# Designing a minibinder against succinyl-CoA:3-ketoacid-CoA transferase

Target, succinyl-CoA:3-ketoacid-CoA transferase: MDVIVMGALQVNGRGDYAGWSNPARGLDLVGNIGGSMDLCAGAKKLFITMEHTTNDGQPKIVNELSYPATTKGKVNMIFTDLAVLEVTPQGLLLREVYPGLTPEDIQSVTEPKLIVSPDLTEIEL

Starting binder: RDRRERLRIIFRSLFRVVERFARNGARYIVFYFTDFDDDYDDEDIRLMTYFMIIAAKAFRKLA

This is the structural model for those sequences.
Amino acid sequence: MDVIVMGALQVNGRGDYAGWSNPARGLDLVGNIGGSMDLCAGAKKLFITMEHTTNDGQPKIVNELSYPATTKGKVNMIFTDLAVLEVTPQGLLLREVYPGLTPEDIQSVTEPKLIVSPDLTEIEL
Amino acid sequence: RDRRERLRIIFRSLFRVVERFARNGARYIVFYFTDFDDDYDDEDIRLMTYFMIIAAKAFRKLA
Repeated sequence: MDVIVMGALQVNGRGDYAGWSNPARGLDLVGNIGGSMDLCAGAKKLFITMEHTTNDGQPKIVNELSYPATTKGKVNMIFTDLAVLEVTPQGLLLREVYPGLTPEDIQSVTEPKLIVSPDLTEIEL
Repeated sequence: RDRRERLRIIFRSLFRVVERFARNGARYIVFYFTDFDDDYDDEDIRLMTYFMIIAAKAFRKLA
């Protein structure tokens, strides 16, 4: 298995995430398309998709998870409606931002300190 | 901002990156749908499922 995509309640800067730990609700599209029994245990990449903030505007990318971790140290990338981030050994690398927003705007709704990519670009709408 | 538009933005960014992985030799992608909040309605879930199916089909064609 090369890539797993999951939703999350929270993610932190170390690649830990908290979400519903009910994988029976997961859709195994490879299995539905074929070849699921040949998938390796453990994915090479774990990507998180989530809204950047809660409905009331609180960060979901946090310094410390307030829910039990579903997995630790496995998240590679985070895709939100405001940003695309990469988890690196040095921290969260901000790679893309919603058009018209600045890295400071993203930081204002993200708890961990962001590292701004030297190749920062805008999300393609 | 409309949640459906936010989800579209999220999955468009995801698709672009996943497509790059497929072109570079990745062969398998799995989507696990988990509830983040209790307020996702059936249409939100259907939209996310639709995007995941499209991504899986596009990925398989490249692989």

Every structure here, and every verdict on whether a replacement helps, harms or preserves binding, is computed rather than measured.

## Design 1: S13M, R16H, V17R

This variant's affinity is estimated to be far below that of the reference (the best design so far, here the starting binder). It cannot be placed reliably on the target. In the binder's first helix, S13 only grazes the target, R16 forms a salt bridge with target E96, and V17 rests against target F47, M77 and F79. Arginine at 17 would push a charge into that hydrophobic patch, a plausible cost.

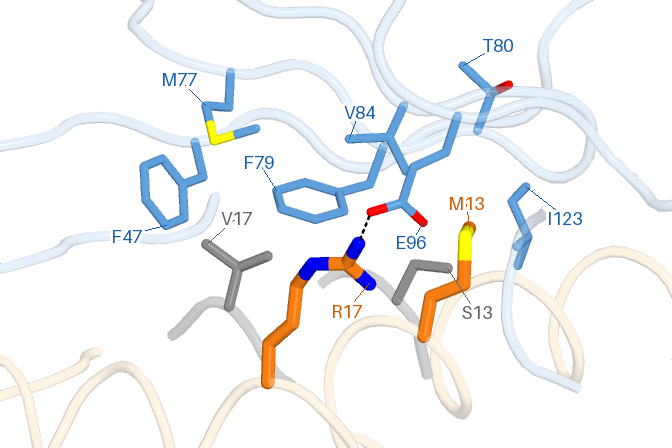
V17R and S13M near target F47, M77, F79 and V84, with old side chains gray, new ones orange and target residues blue. Throughout, dashed lines are the polar contacts of just the one model drawn; the description keeps to bonds found in a majority of the models.

## Design 2: V17L, I29V, T34E

It would seem that these replacements leave affinity much lower, and the binder's placement is uncertain. They alter V17's hydrophobic fit, shorten I29, a strand residue touching target V3 and V5, and put a charge in the loop near target M6 and G7. Their effects cannot be separated.

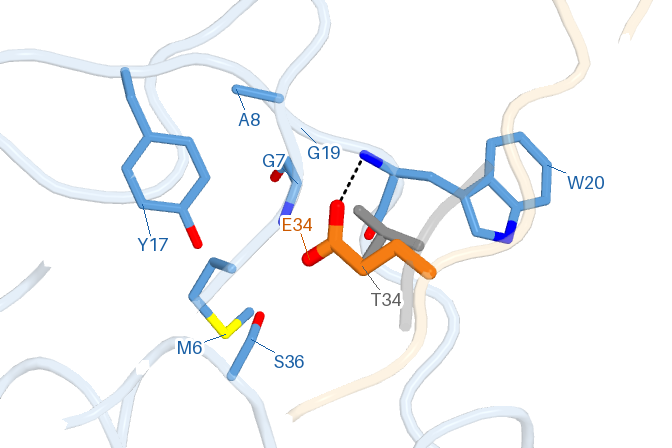
T34E near target M6, G7 and W20.

## Design 3: R16M, R27Y, A56E

One would expect this variant to bind far more weakly than the reference. No dependable complex emerges. Methionine cannot reproduce R16's salt bridge to target E96, which may matter, since binder R27 bonds to target D2 only through its backbone and A56 hardly reaches the target.

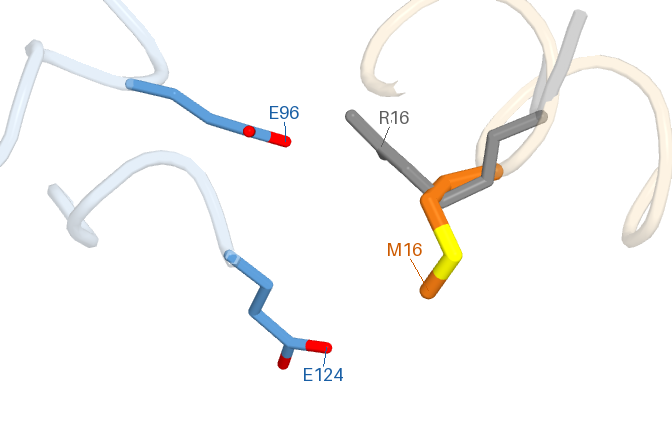
R16M beside target E96 and E124.

## Design 4: I9K, R27K, R60W

As a result of these replacements, predicted affinity decreases. Binder I9 lies against target D81, Y98 and L125, and lysine gives up L125, suggesting a preference for a hydrophobic side chain. Binder K27 keeps its backbone bond, while W60, in the second helix, loses R60's contact with target I33.

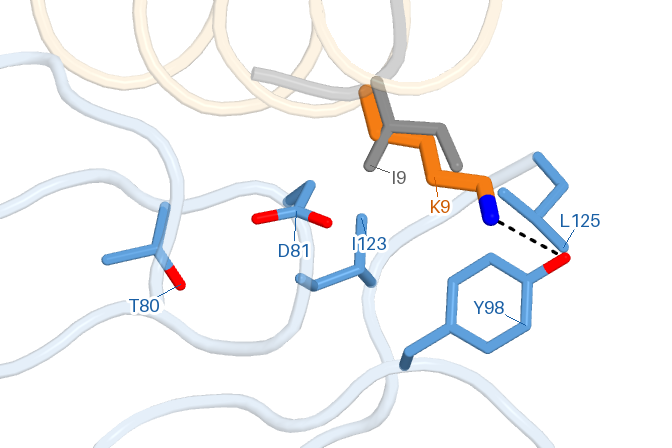
I9K among target D81, Y98 and L125.

## Design 5: R1Y, I10N, Y28V

This variant's affinity is estimated to be far lower than the reference's, with no trustworthy binding arrangement. Binder I10 nestles among target T49, E51, F79, T80 and D81, where polar asparagine probably fits poorly. However, R1's hydrogen bond to target Y98 and the strand residue Y28 are also at stake.

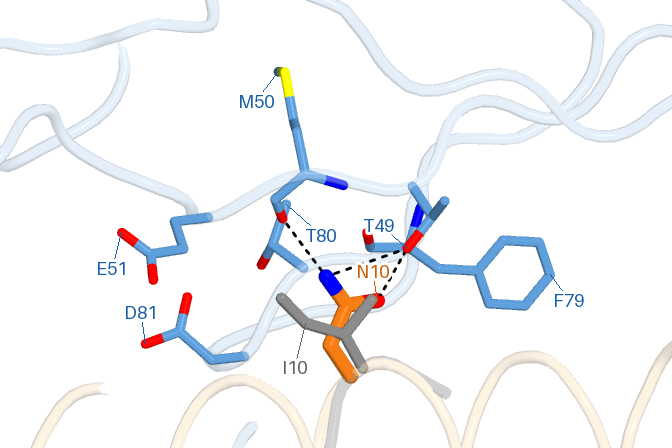
I10N among target T49, E51, F79 and D81.

## Design 6: R6D, L14Y, F31L

It would seem that this combination leaves affinity greatly reduced, and the complex cannot be modelled with confidence. Aspartate at binder position 6 turns a salt bridge with target E51 into likely repulsion. Tyrosine may crowd L14's site against target V5, F47 and F79, while F31L shrinks a side chain touching target V5 and L29.

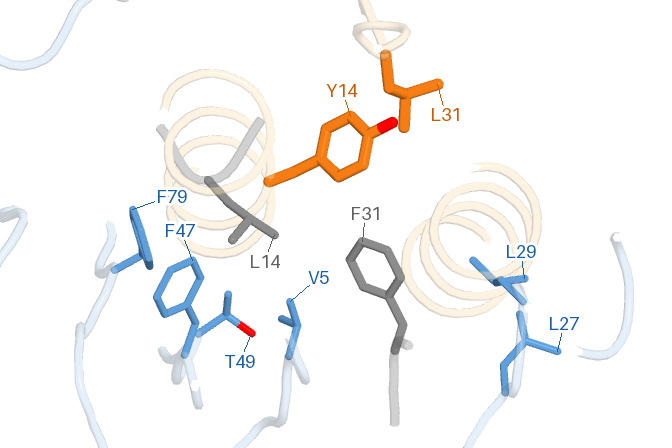
L14Y and F31L near target V5, L29, F47 and F79, with the variant laid onto the earlier design's pose.

## Design 7: F21L, R27K, Y28R

One would expect this variant to bind more tightly than the reference. Binder L21 keeps the contacts with target K45 and F47, K27 still bonds to target D2, and R28 preserves backbone pairing with target D2 and V3. These unchanged contacts do not explain the gain, though a positive charge near acidic D2 might help. All three replacements are carried forward into the new reference.

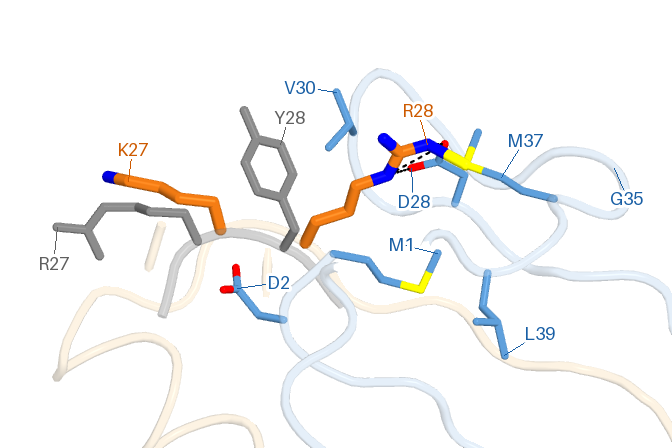
Y28R and R27K near target M1, D2 and D28.

## Design 8: V17L, V30G, D35A

With these replacements, computed affinity decreases. Binder L17 loses target M77. G30 still pairs with target V3 and V5 but has no side chain to meet M1, and glycine tends to destabilize strands. A new backbone bond from binder A35 to target W20 apparently does not compensate.

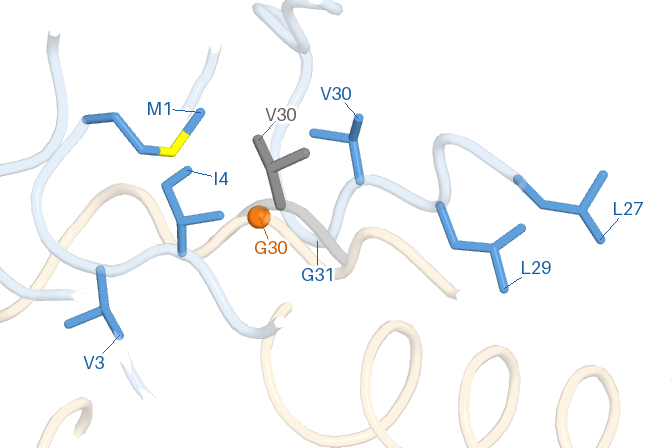
V30G near target M1, V3 and I4.

## Design 9: A26H, F31I, F36M

This variant's affinity is estimated to be close to the reference's. Binder H26 still touches target D2, and I31 adds contacts with target L27 and L29. In the loop, M36 retains target T49, M50 and a backbone bond to K60 but loses G7. Gains and losses may cancel, and the reference stays.

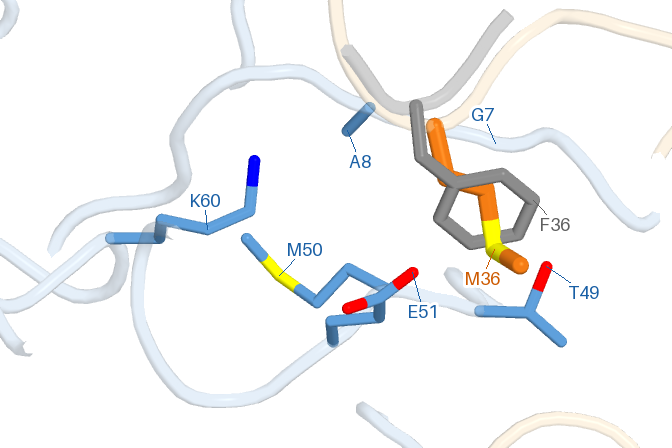
F36M near target G7, T49, M50 and K60.

## Design 10: R16A, T34V, F36L

It would seem that this set leaves affinity lower. Binder A16 loses target E96 and E124, and L36 makes none of F36's contacts steadily. V34 exchanges a hydrogen bond to target G7 for nonpolar contact with G7 and W20. Two anchors disappear together, and either could explain the decline.

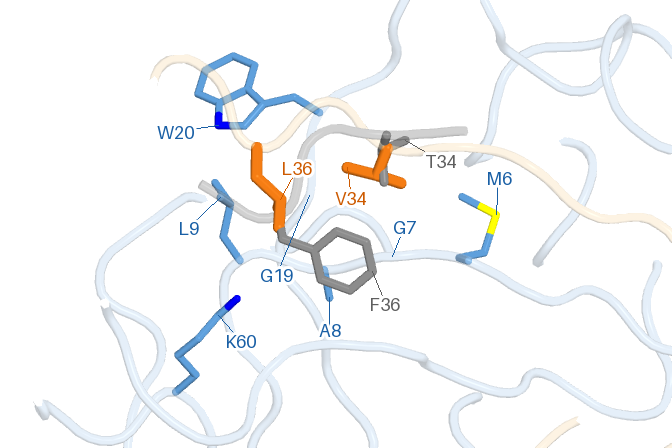
T34V and F36L near target G7, W20 and K60.

## Design 11: V17L, R28E, Y32N

One would expect much weaker binding than with the reference. Binder L17 keeps its hydrophobic partners this time. E28 maintains strand pairing but brings a negative charge near target D2, a possible penalty. N32 still pairs with target V5 but loses tyrosine's contacts with target I4 and M37.

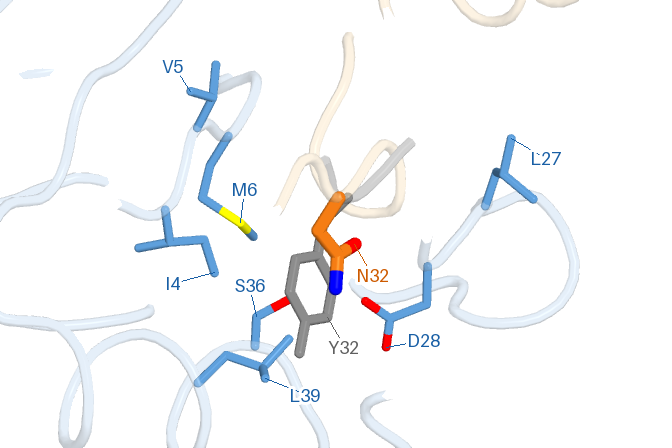
Y32N near target I4, V5, M6 and L39.

## Design 12: I9R, V17K, D38V

As a result of these replacements, predicted affinity falls sharply. Binder R9 gains a hydrogen bond to target Y98 but loses I123 and L125, echoing I9K. K17 stays against target F47, M77 and F79, where its charge is probably costly. In the loop, V38 loses target W20.

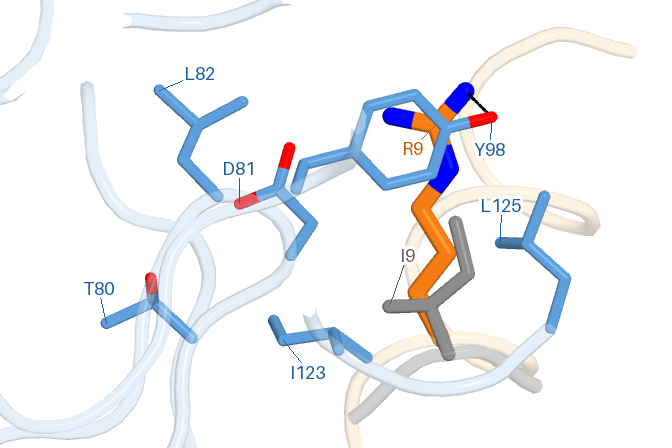
I9R among target D81, Y98, I123 and L125.

## Design 13: R1K, K27W, F36L

This variant's affinity is estimated to be lower than the reference's. Binder K1 picks up target Y98, but W27 loses the backbone bond to target D2. L36 again makes no lasting contact, whereas methionine did, suggesting that branched leucine fits this site poorly.

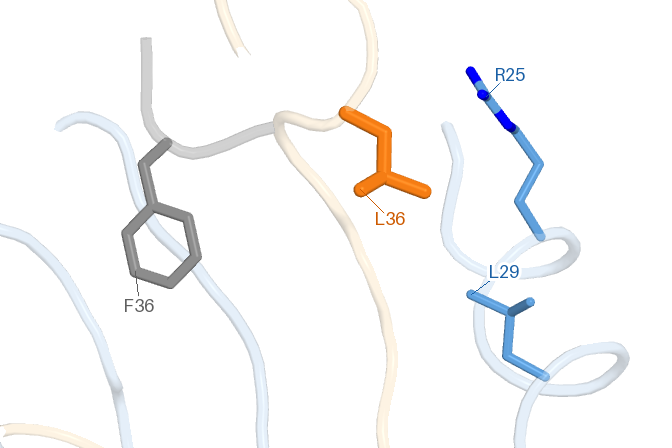
F36L with target R25 and L29, the old binder laid onto the new pose.

## Design 14: R6L, R28N, F59W

It would seem that these replacements leave affinity lower. Binder L6 still touches target E51 and D81 but cannot form a salt bridge. N28 keeps the strand's backbone bonds, and position 59 has no stable target contact before or after. Removing positive charges near acidic target residues is a plausible cause.

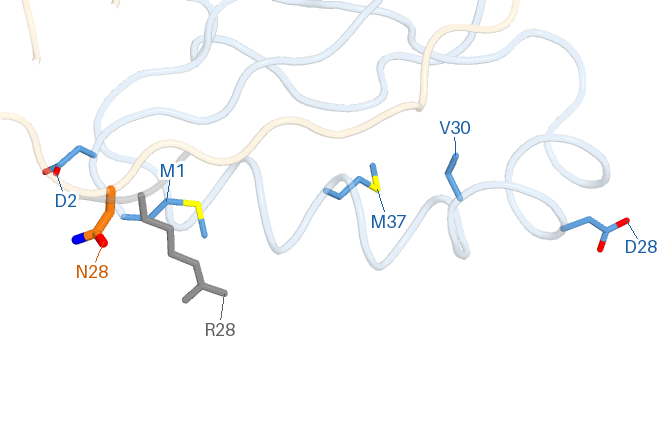
R28N near target M1, D2 and D28.

## Design 15: S13R, R28Q, I29L

One would expect this variant to bind far more weakly than the reference. Binder R13 forms a salt bridge with target E96 while R16 loses its own, so the arginines may compete. Q28 gains contact with target M1 but loses backbone-to-backbone pairing with D2, and binder L29 no longer reaches target V5.

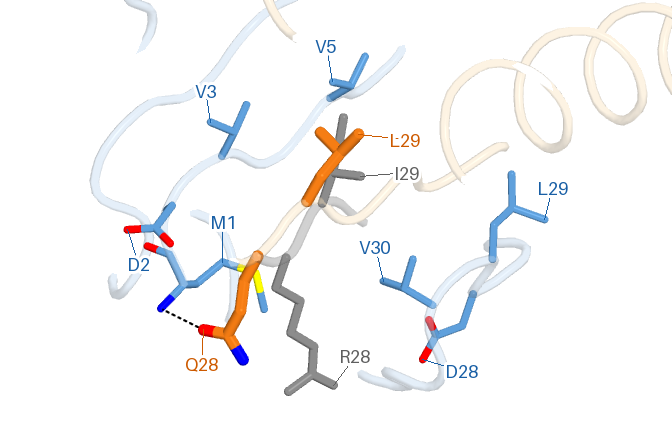
R28Q and I29L near target M1, D2, V3 and V5.

## Design 16: R3E, D37P, I53L

With these replacements, computed affinity decreases. Binder E3 forfeits a salt bridge to target E51 and a hydrogen bond to N55. P37 touches target W20 and removes a like-charge clash with E51, but sacrifices the salt bridge to K60. Position 53 has no stable target contact either way, so the lost charge pairs are the likelier explanation.

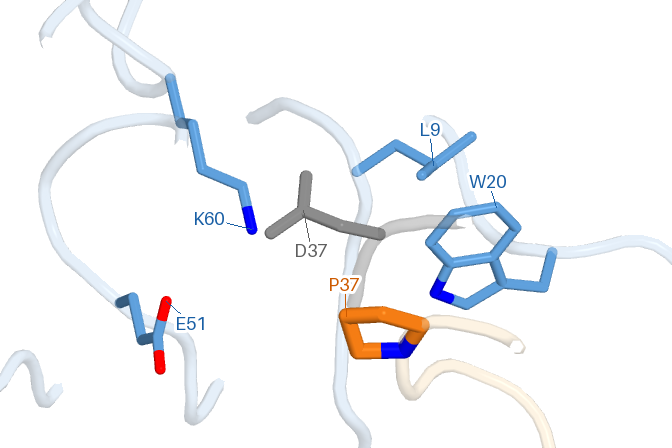
D37P near target W20, E51 and K60.

## Design 17: I29A, Y32D, F36M

This variant's affinity is estimated to be higher than the reference's. Binder D32 gives up tyrosine's contacts with target I4, M37 and L39 but extends backbone pairing from V5 to G7. M36 preserves F36's contacts. A29 only brushes the target, while binder L21 and F33 now reach its former partners, target V3 and V5. The strand may settle into a better fit, though no single replacement can be credited. All three pass into the new reference.

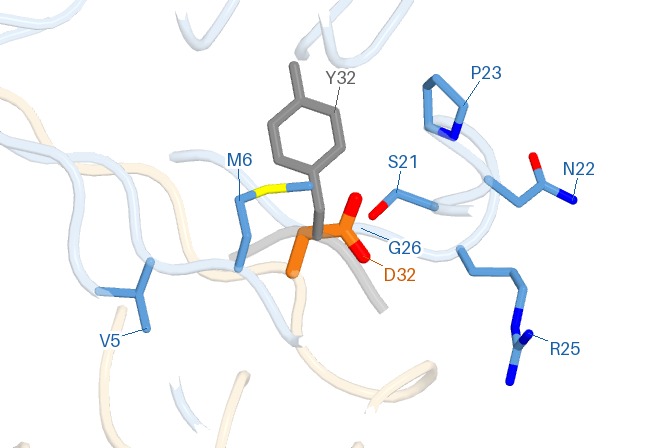
Y32D near target V5, M6, R25 and G26.

## Design 18: R4A, D35A, D38V

It would seem that this combination leaves affinity lower. Binder position 4 has no lasting target contact, and V38 still touches target W20. A35 trades contact with target W20 and a hydrogen bond to S21 for contact with G7 and G19, so the lost polar bond may contribute.

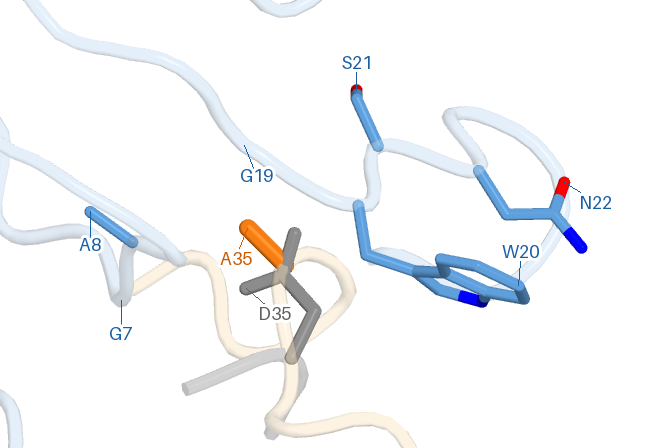
D35A near target G7, G19, W20 and S21.

## Design 19: R16L, V30T, F33M

One would expect far weaker binding than with the reference, and no reliable complex is obtained. Leucine cannot make binder R16's salt bridges to target E96 and E124. V30T adds polarity beside target M1 and D28, and F33M removes a ring that touches target V5. Any of these could contribute.

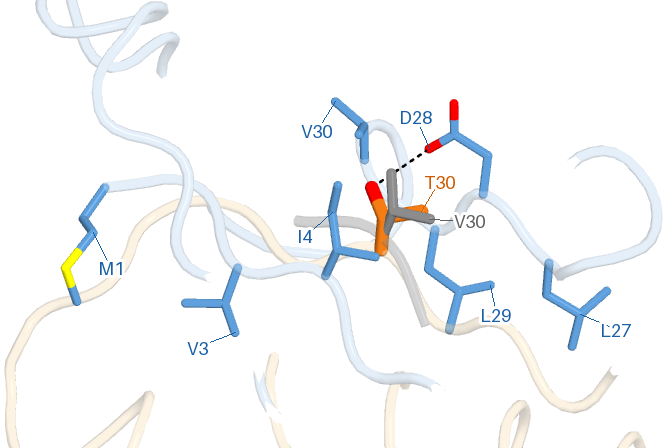
V30T near target M1, V3 and D28.

## What the target wants from a binder

The best design overall is design 17, which differs from the start by F21L, R27K, Y28R, I29A, Y32D and F36M. Its interface is modelled with confidence, and its predicted binding is far stronger than the starting binder's.

Final binder: RDRRERLRIIFRSLFRVVERLARNGAKRAVFDFTDMDDDYDDEDIRLMTYFMIIAAKAFRKLA

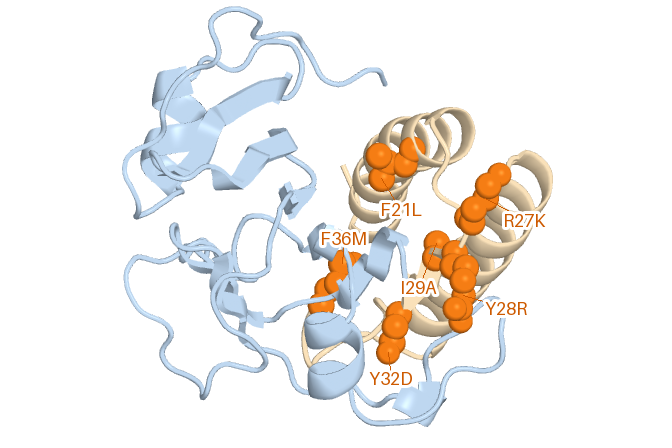
The final complex, with the target pale blue, the binder pale orange and side chains that differ from the start as orange spheres.

Because replacements always come in groups, these preferences are inferences. The predictions favor a helix with a hydrophobic face: binder I10, L14, V17 and L21 cover the target surface around F47 and F79, and I9 reaches target Y98 and L125. Arginines flank this face, with binder R3 and R6 pairing with target E51, and R16 with target E96 and E124. Every design that replaces R16 or V17 fares worse.

They also favor a strand whose backbone pairs with the target's through binder positions 28, 30 and 32. Arginine at 28 and valine at 30 do best among the residues tried, and alanine at 29 works alongside aspartate at 32. In the following loop, methionine or phenylalanine at 36 reaches target T49 and M50, while binder D35 and D37 bond to target S21 and K60.

The predictions argue against charged or polar side chains at binder positions 9, 10 and 17, acidic ones at 3, 6 and 28, and leucine at 36.